Side-chain swaps in a minibinder against a Wallemia rhodanese domain-containing protein

Target sequence: MSNRRLVESLQHSTEQVKTQTMQENHPINSTNWWHIYGEAKTAVKDITVDQVADLYINGISGVDFVVVDVRRADLSEMIPGAINLPAQSLPAALPSLVHSLSNIEKFIFHCNSSKGRGPRAAGWFANTLDSHLRSIDPSLSIENRVFVLKGGINAWKDRFGAGSIEDRGRLWDRKTMSTLQL

Starting binder sequence: QFRRRYNRAALRLLKRLYERSGSNRRSRRALAILARIFYEYYDDDGDDEVNKEYERFYRQLAQ

Predicted complex (target, then binder):
Amino acid sequence: MSNRRLVESLQHSTEQVKTQTMQENHPINSTNWWHIYGEAKTAVKDITVDQVADLYINGISGVDFVVVDVRRADLSEMIPGAINLPAQSLPAALPSLVHSLSNIEKFIFHCNSSKGRGPRAAGWFANTLDSHLRSIDPSLSIENRVFVLKGGINAWKDRFGAGSIEDRGRLWDRKTMSTLQL
Amino acid sequence: QFRRRYNRAALRLLKRLYERSGSNRRSRRALAILARIFYEYYDDDGDDEVNKEYERFYRQLAQ
Repeated sequence: MSNRRLVESLQHSTEQVKTQTMQENHPINSTNWWHIYGEAKTAVKDITVDQVADLYINGISGVDFVVVDVRRADLSEMIPGAINLPAQSLPAALPSLVHSLSNIEKFIFHCNSSKGRGPRAAGWFANTLDSHLRSIDPSLSIENRVFVLKGGINAWKDRFGAGSIEDRGRLWDRKTMSTLQL
Repeated sequence: QFRRRYNRAALRLLKRLYERSGSNRRSRRALAILARIFYEYYDDDGDDEVNKEYERFYRQLAQ
């Protein structure tokens, strides 16, 4: 019995998906995976930590907007309500991401400082979303849909403190503190 | 601790997406792909309630 424990392979899926994604992007050179997809063609706008805090006040994370953290999965703190989509998983995720999330009005991408992985991920998502919207209705606009958090998680932590809102973090705006303790 | 709190938030998002479009097989397939990326599933020996909830949700996507 060559140990058919592979039936439980679904239970190990997080590590296997990440490993598989890297293998399928082919073997070689680690940090240049974006060359497969070329340059992002759609410019995205910056959004500040205070503007994102306003989204939490005026809307619902996961419904009206979503924050996408493109750092690797070994991170130890995140903006509340954010999802983690490591940039290396982006090629496999883009079609499903656009298919499942296109009704959300605003997407905010970030990494540590938002100077590398964040802007690239946002650009490729914007290009894919734009193509999707045009295939549905050519009059739909990509305007004001995709953003990069200026200064990344570092700016968020400087403004609102370390950790998540659930742990230790708090949004500094006194008017909204109780509303944002999610 | 952090991972469990993250997984709970990720699962909550995935379930909201499912409520809006889960009747469509194509949408469930897309959600299944996203679920495997967003949720940090570990095969631990404990009876982690969040992991059990994820397993049930994932099977629901496969229908």

The site comprised a hydrophobic patch around target M78, I83 and L85, a helical stretch from S89 to L101, and the N-terminal helix. The 63-residue binder set its first two helices against the first two regions and its third against target L10. All structures and outcomes here were computed, and none was measured. Each mutant was built on the template, the best design up to that point.

Mutant 1. With R3L, R26W and Y39P, the predicted result was a large loss of binding. Binder R26 had rested on target H99, while R3 and Y39 had made little or no contact. No reliable pose emerged, so the cause was unclear, and the template was kept.

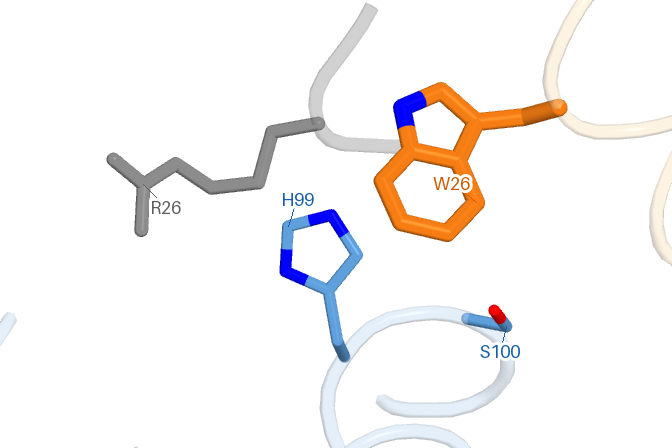
R26W overlaid on the earlier pose near target H99 and S100, with the old side chain gray, the new one orange and target residues blue. Each close-up shows one of several predicted models, with close polar atoms joined by dashes; the text counts only contacts that most of the models share.

Mutant 2. The Y6F, A9N and I37H variant was predicted to bind better. Binder F6 lost the tyrosine's hydrogen bond to the target N84 backbone but, in a shifted pose, added D69, L75 and A82 to its contacts with M78, I83 and N84. Unlike alanine, binder N9 hydrogen-bonded to the target A82 backbone and E166, and binder H37 added target S89 to A93. Fuller packing and new polar bonds plausibly shared the credit, and this became the template.

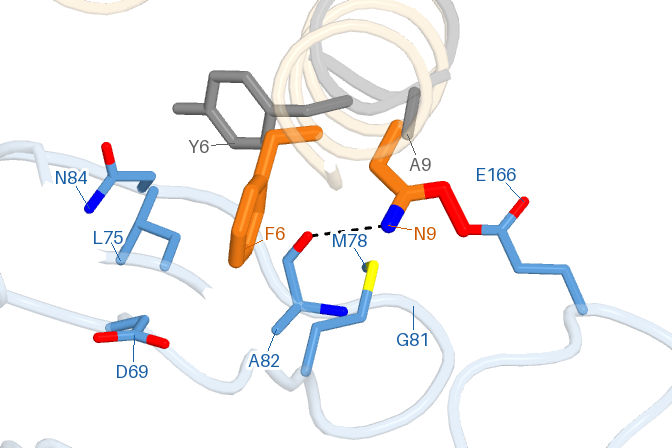
Y6F and A9N beside target D69, L75, M78, G81, A82, N84 and E166.

Mutant 3. Once R36A and Y39H were made, the modelled grip was much tighter. Binder R36 had grazed target L10 and Q11, and A36 grazed L10 and T14, while position 39 lost its contact with target V7. The pose shifted, perhaps because alanine allowed a closer approach, but the contacts did not explain the gain. Both swaps were carried forward.

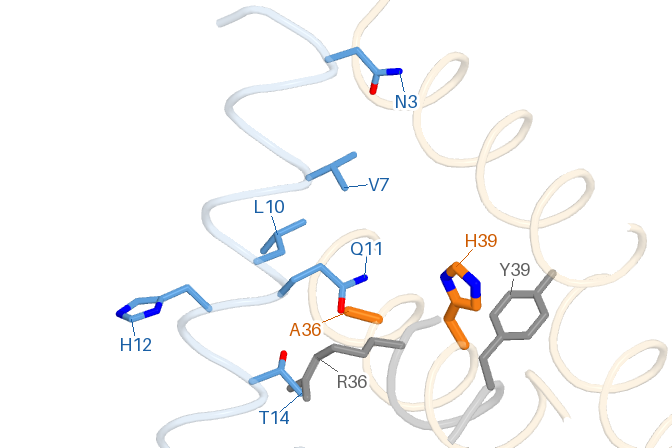
R36A and Y39H near target V7, L10, Q11 and T14.

Mutant 4. The L31K and R59M variant showed far poorer predicted binding and was dropped. Binder L31 had only brushed target S100, and R59 target N3. No dependable pose was found, and such slight contacts did not account for the loss.

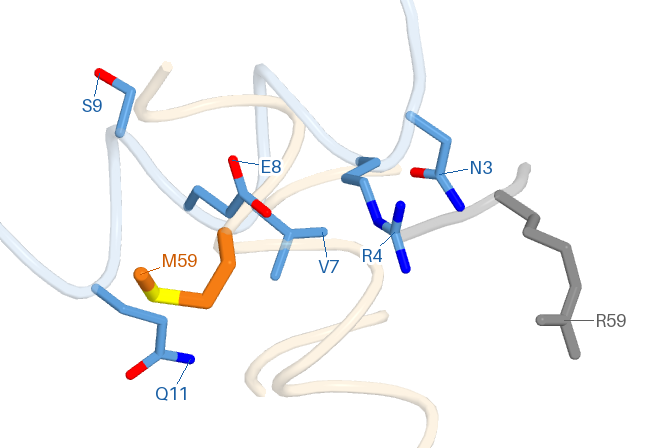
R59M overlaid on the earlier pose near target N3, R4 and V7.

Mutant 5. With F6E and L31I, predicted binding fell far below the template's, and the template stood. No credible pose remained. Glutamate would have put a negative charge beside target L75, M78 and acidic D69, a likely mismatch, although the swap at binder 31 could have contributed.

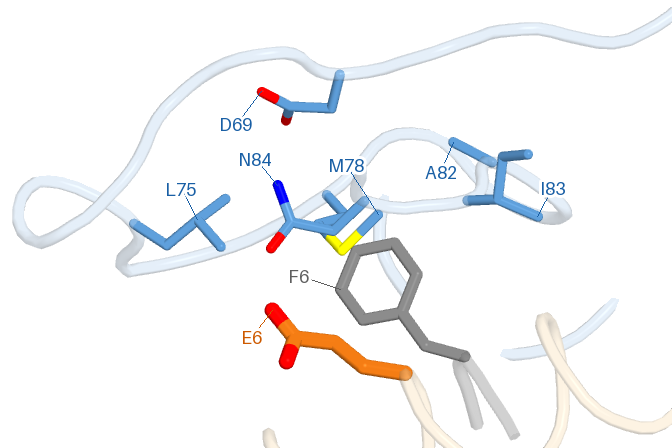
F6E among target D69, L75, M78, A82, I83 and N84.

Mutant 6. Taking on I33E, H39Y and V50L brought a predicted loss of binding, and none was kept. Binder I33 had lain against target L10 and S96, whereas E33 only skimmed S96 in a shifted pose. Binder positions 39 and 50 made no lasting contact before or after, which suggested that lost hydrophobic packing at 33 mattered.

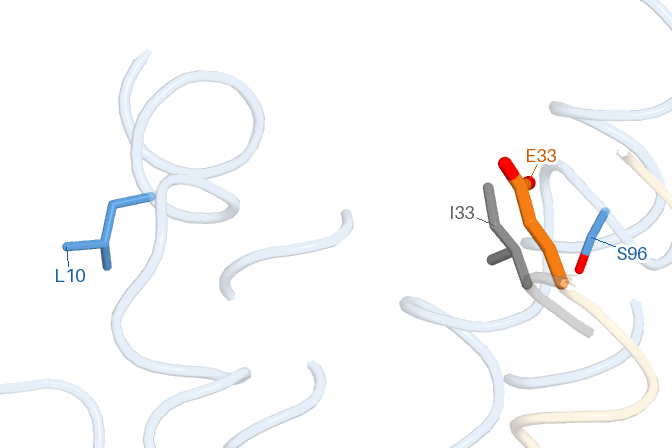
I33E beside target L10 and S96.

Mutant 7. F6W, L34Q and R59M were predicted to leave the binder far less able to bind, and were discarded. No reliable pose was obtained. Tryptophan may have crowded the site that binder F6 filled, and glutamine replaced a leucine suited to target L97, but neither effect was isolated.

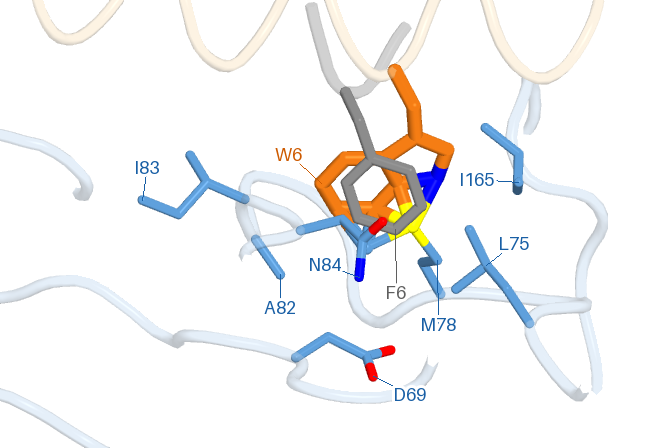
F6W among target D69, L75, M78, I83, N84 and I165.

Mutant 8. After R26E, A30G, F38A and Y41D, the modelled grip was much looser, leaving the template unchanged. Binder E26 kept target H99 and gained a hydrogen bond to S96, but G30 gave up its packing on H99. Binder A38 lost target I83 and L85, and D41 lost P86. Removing two aromatic rings probably outweighed the new bond.

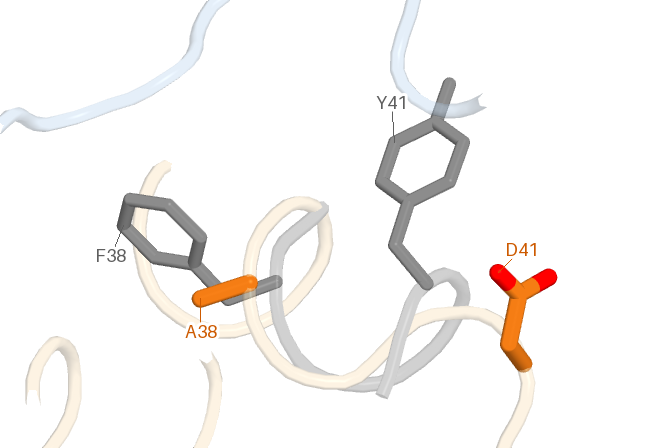
Y41D and F38A, with the old binder overlaid on the new pose and no target residue near enough to draw.

Mutant 9. The N9W, L13I, R20K and Y41W variant showed much poorer predicted binding and was set aside. Tryptophan at binder 9 removed the amide that had bonded to the target A82 backbone, and isoleucine reshaped the side chain lying on target G62 and I83. Without a trustworthy pose, the four swaps could not be told apart.

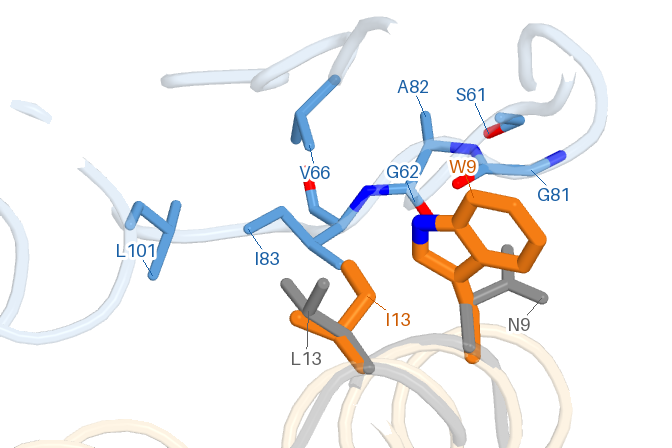
N9W and L13I overlaid on the earlier pose near target G62, G81, A82 and I83.

Mutant 10. With F6M, A30G and R59L, binding was expected to be far worse than that of the template, which stayed. Binder M6 held only target M78 and N84, and binder N9 lost its packing on A82. Binder G30 traded target H99 for a backbone hydrogen bond to S100, and L59 made no stable contact. A flexible hydrophobic chain apparently could not stand in for the flat ring.

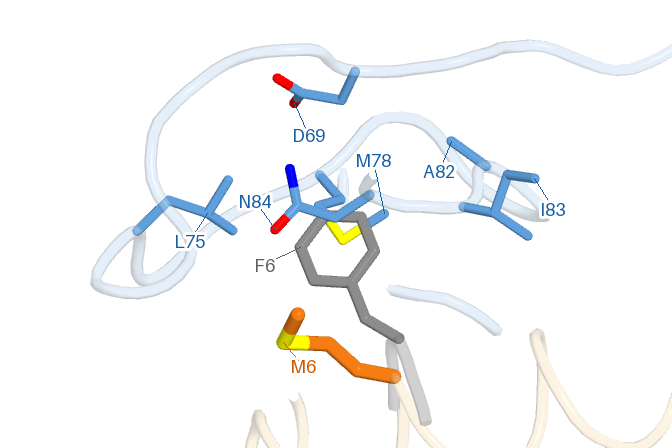
F6M among target D69, L75, M78, A82, I83 and N84.

Mutant 11. The predicted result of F6H, E40D and A62G was a large loss of binding, so they were not retained. Binder H6 kept only target L75 and M78, suggesting that a smaller, polar ring suited the patch poorly. The shorter binder D40 also lost target K18, and G62 lost a faint contact with target N3.

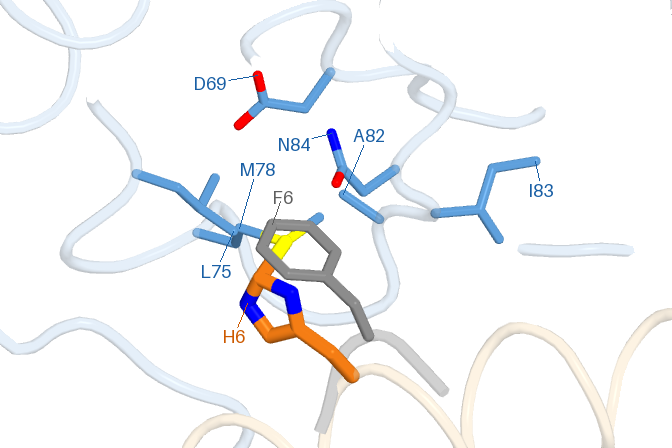
H6 in place of F6 (F6H) among target L75, M78, A82, I83 and N84.

Mutant 12. R8L, L17A, S21W and H39Y were predicted to leave the binder better able to bind. Binder W21 lay against target S100 and hydrogen-bonded to its backbone, where serine had made no lasting contact. Binder A17 gave up most of leucine's packing on target S100 and L101, possibly making room for the indole, while L8 and Y39 stayed clear of the target. The pose shifted, and binder R3 gained a hydrogen bond to target N84. All four swaps entered the template.

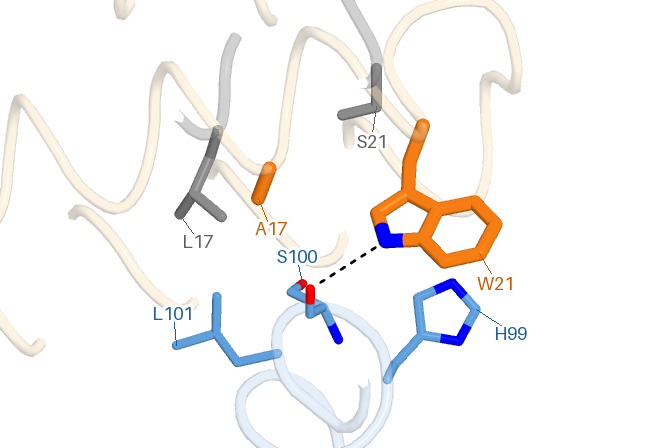
L17A and S21W beside target H99, S100 and L101.

Mutant 13. Once I33E and F38I were made, the modelled grip was looser, and both were dropped. Binder E33 lost target T21 and only grazed S96. Binder I38 kept target L85 but not I83 or L101, which phenylalanine had also spanned. Both positions seemed to need their hydrophobic reach.

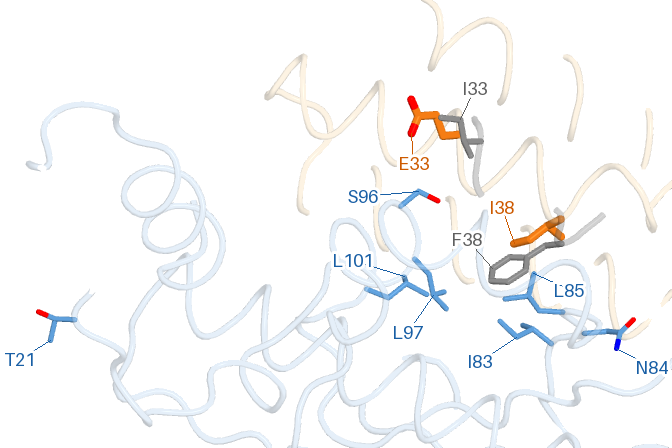
F38I and I33E near target T21, I83, L85, S96 and L101.

Mutant 14. The F6G and Y54R variant showed far poorer predicted binding and was not adopted. Lacking a side chain, binder G6 only skimmed target M78, A82 and I83, and binder R3 and R5 lost their bonds to target N84 and D167. Binder position 54 was marginal before and after, so the emptied site at 6 was the likelier cause.

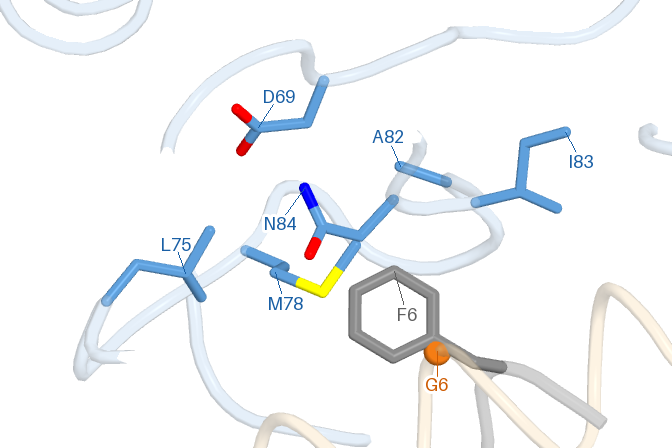
F6G among target D69, L75, M78, A82, I83 and N84.

Mutant 15. With F2V and Y42H, predicted binding was about equal to that of the template, which was retained. Binder V2 kept target S76, E77 and M78 and exchanged I165 for L75, so a smaller hydrophobic residue appeared adequate. Binder position 42 made no stable contact either way.

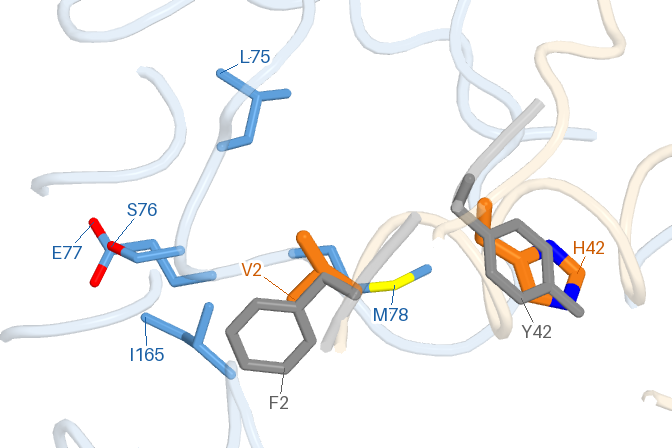
F2V and Y42H, with target L75, S76, E77, M78 and I165.

Mutant 16. Taking on F2V and Y41L gave a predicted loss of binding, and the template stood. Binder V2 again lost target I165. Binder Y41 had covered target V7, L10 and Q11, whereas L41 met only P86 in a shifted pose. Since F2V had been tolerated in mutant 15, losing the tyrosine was the more probable cause.

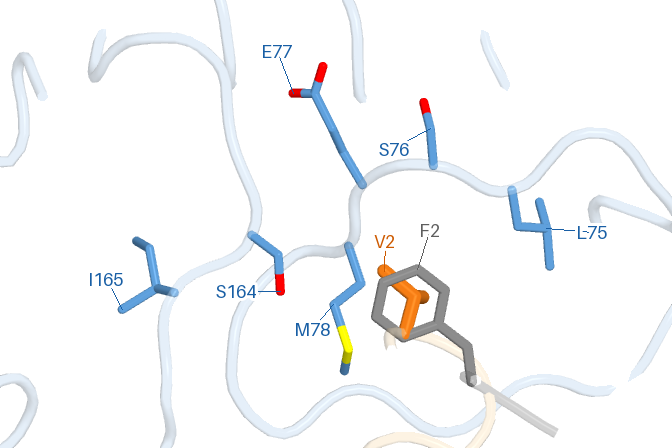
F2V beside target S76, E77, M78 and I165.

Mutant 12 was the best design overall, with a confidently modelled interface and far better predicted binding than the start. It carried Y6F, R8L, A9N, L17A, S21W, R36A and I37H, with position 39 back to tyrosine.

Final binder sequence: QFRRRFNLNALRLLKRAYERWGSNRRSRRALAILAAHFYEYYDDDGDDEVNKEYERFYRQLAQ

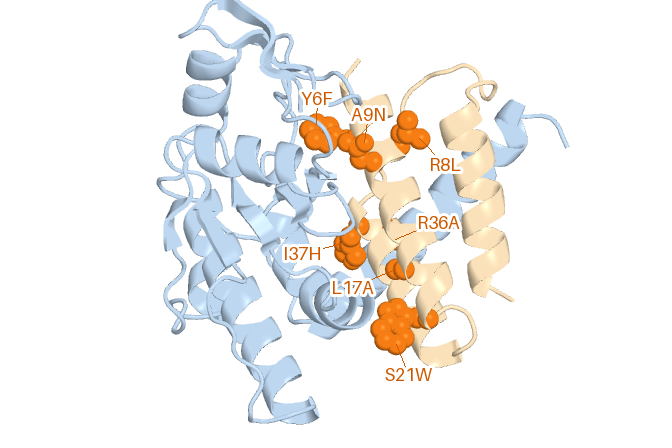
The final complex, with the target pale blue, the binder pale orange and side chains that differ from the start as orange spheres.

The predictions favored a hydrophobic center, with binder F6 on the target patch around L75, M78 and I83, F38 spanning target I83, L85 and L101, and leucines at binder 13 and 34 alongside. They also favored isoleucine at binder 33 and tyrosine at 41, against the target's N-terminal helix, and alanine at 36. At the edges, the preferred design bonded to target backbone through binder N9 (to A82) and W21 (to S100), while binder 2 accepted phenylalanine or valine. The changes to avoid were replacing F6 with a charged, polar, flexible, larger or minimal residue, placing glutamate at 33, and shrinking 38 or 41. Because swaps always came in groups, each of these preferences remained an inference.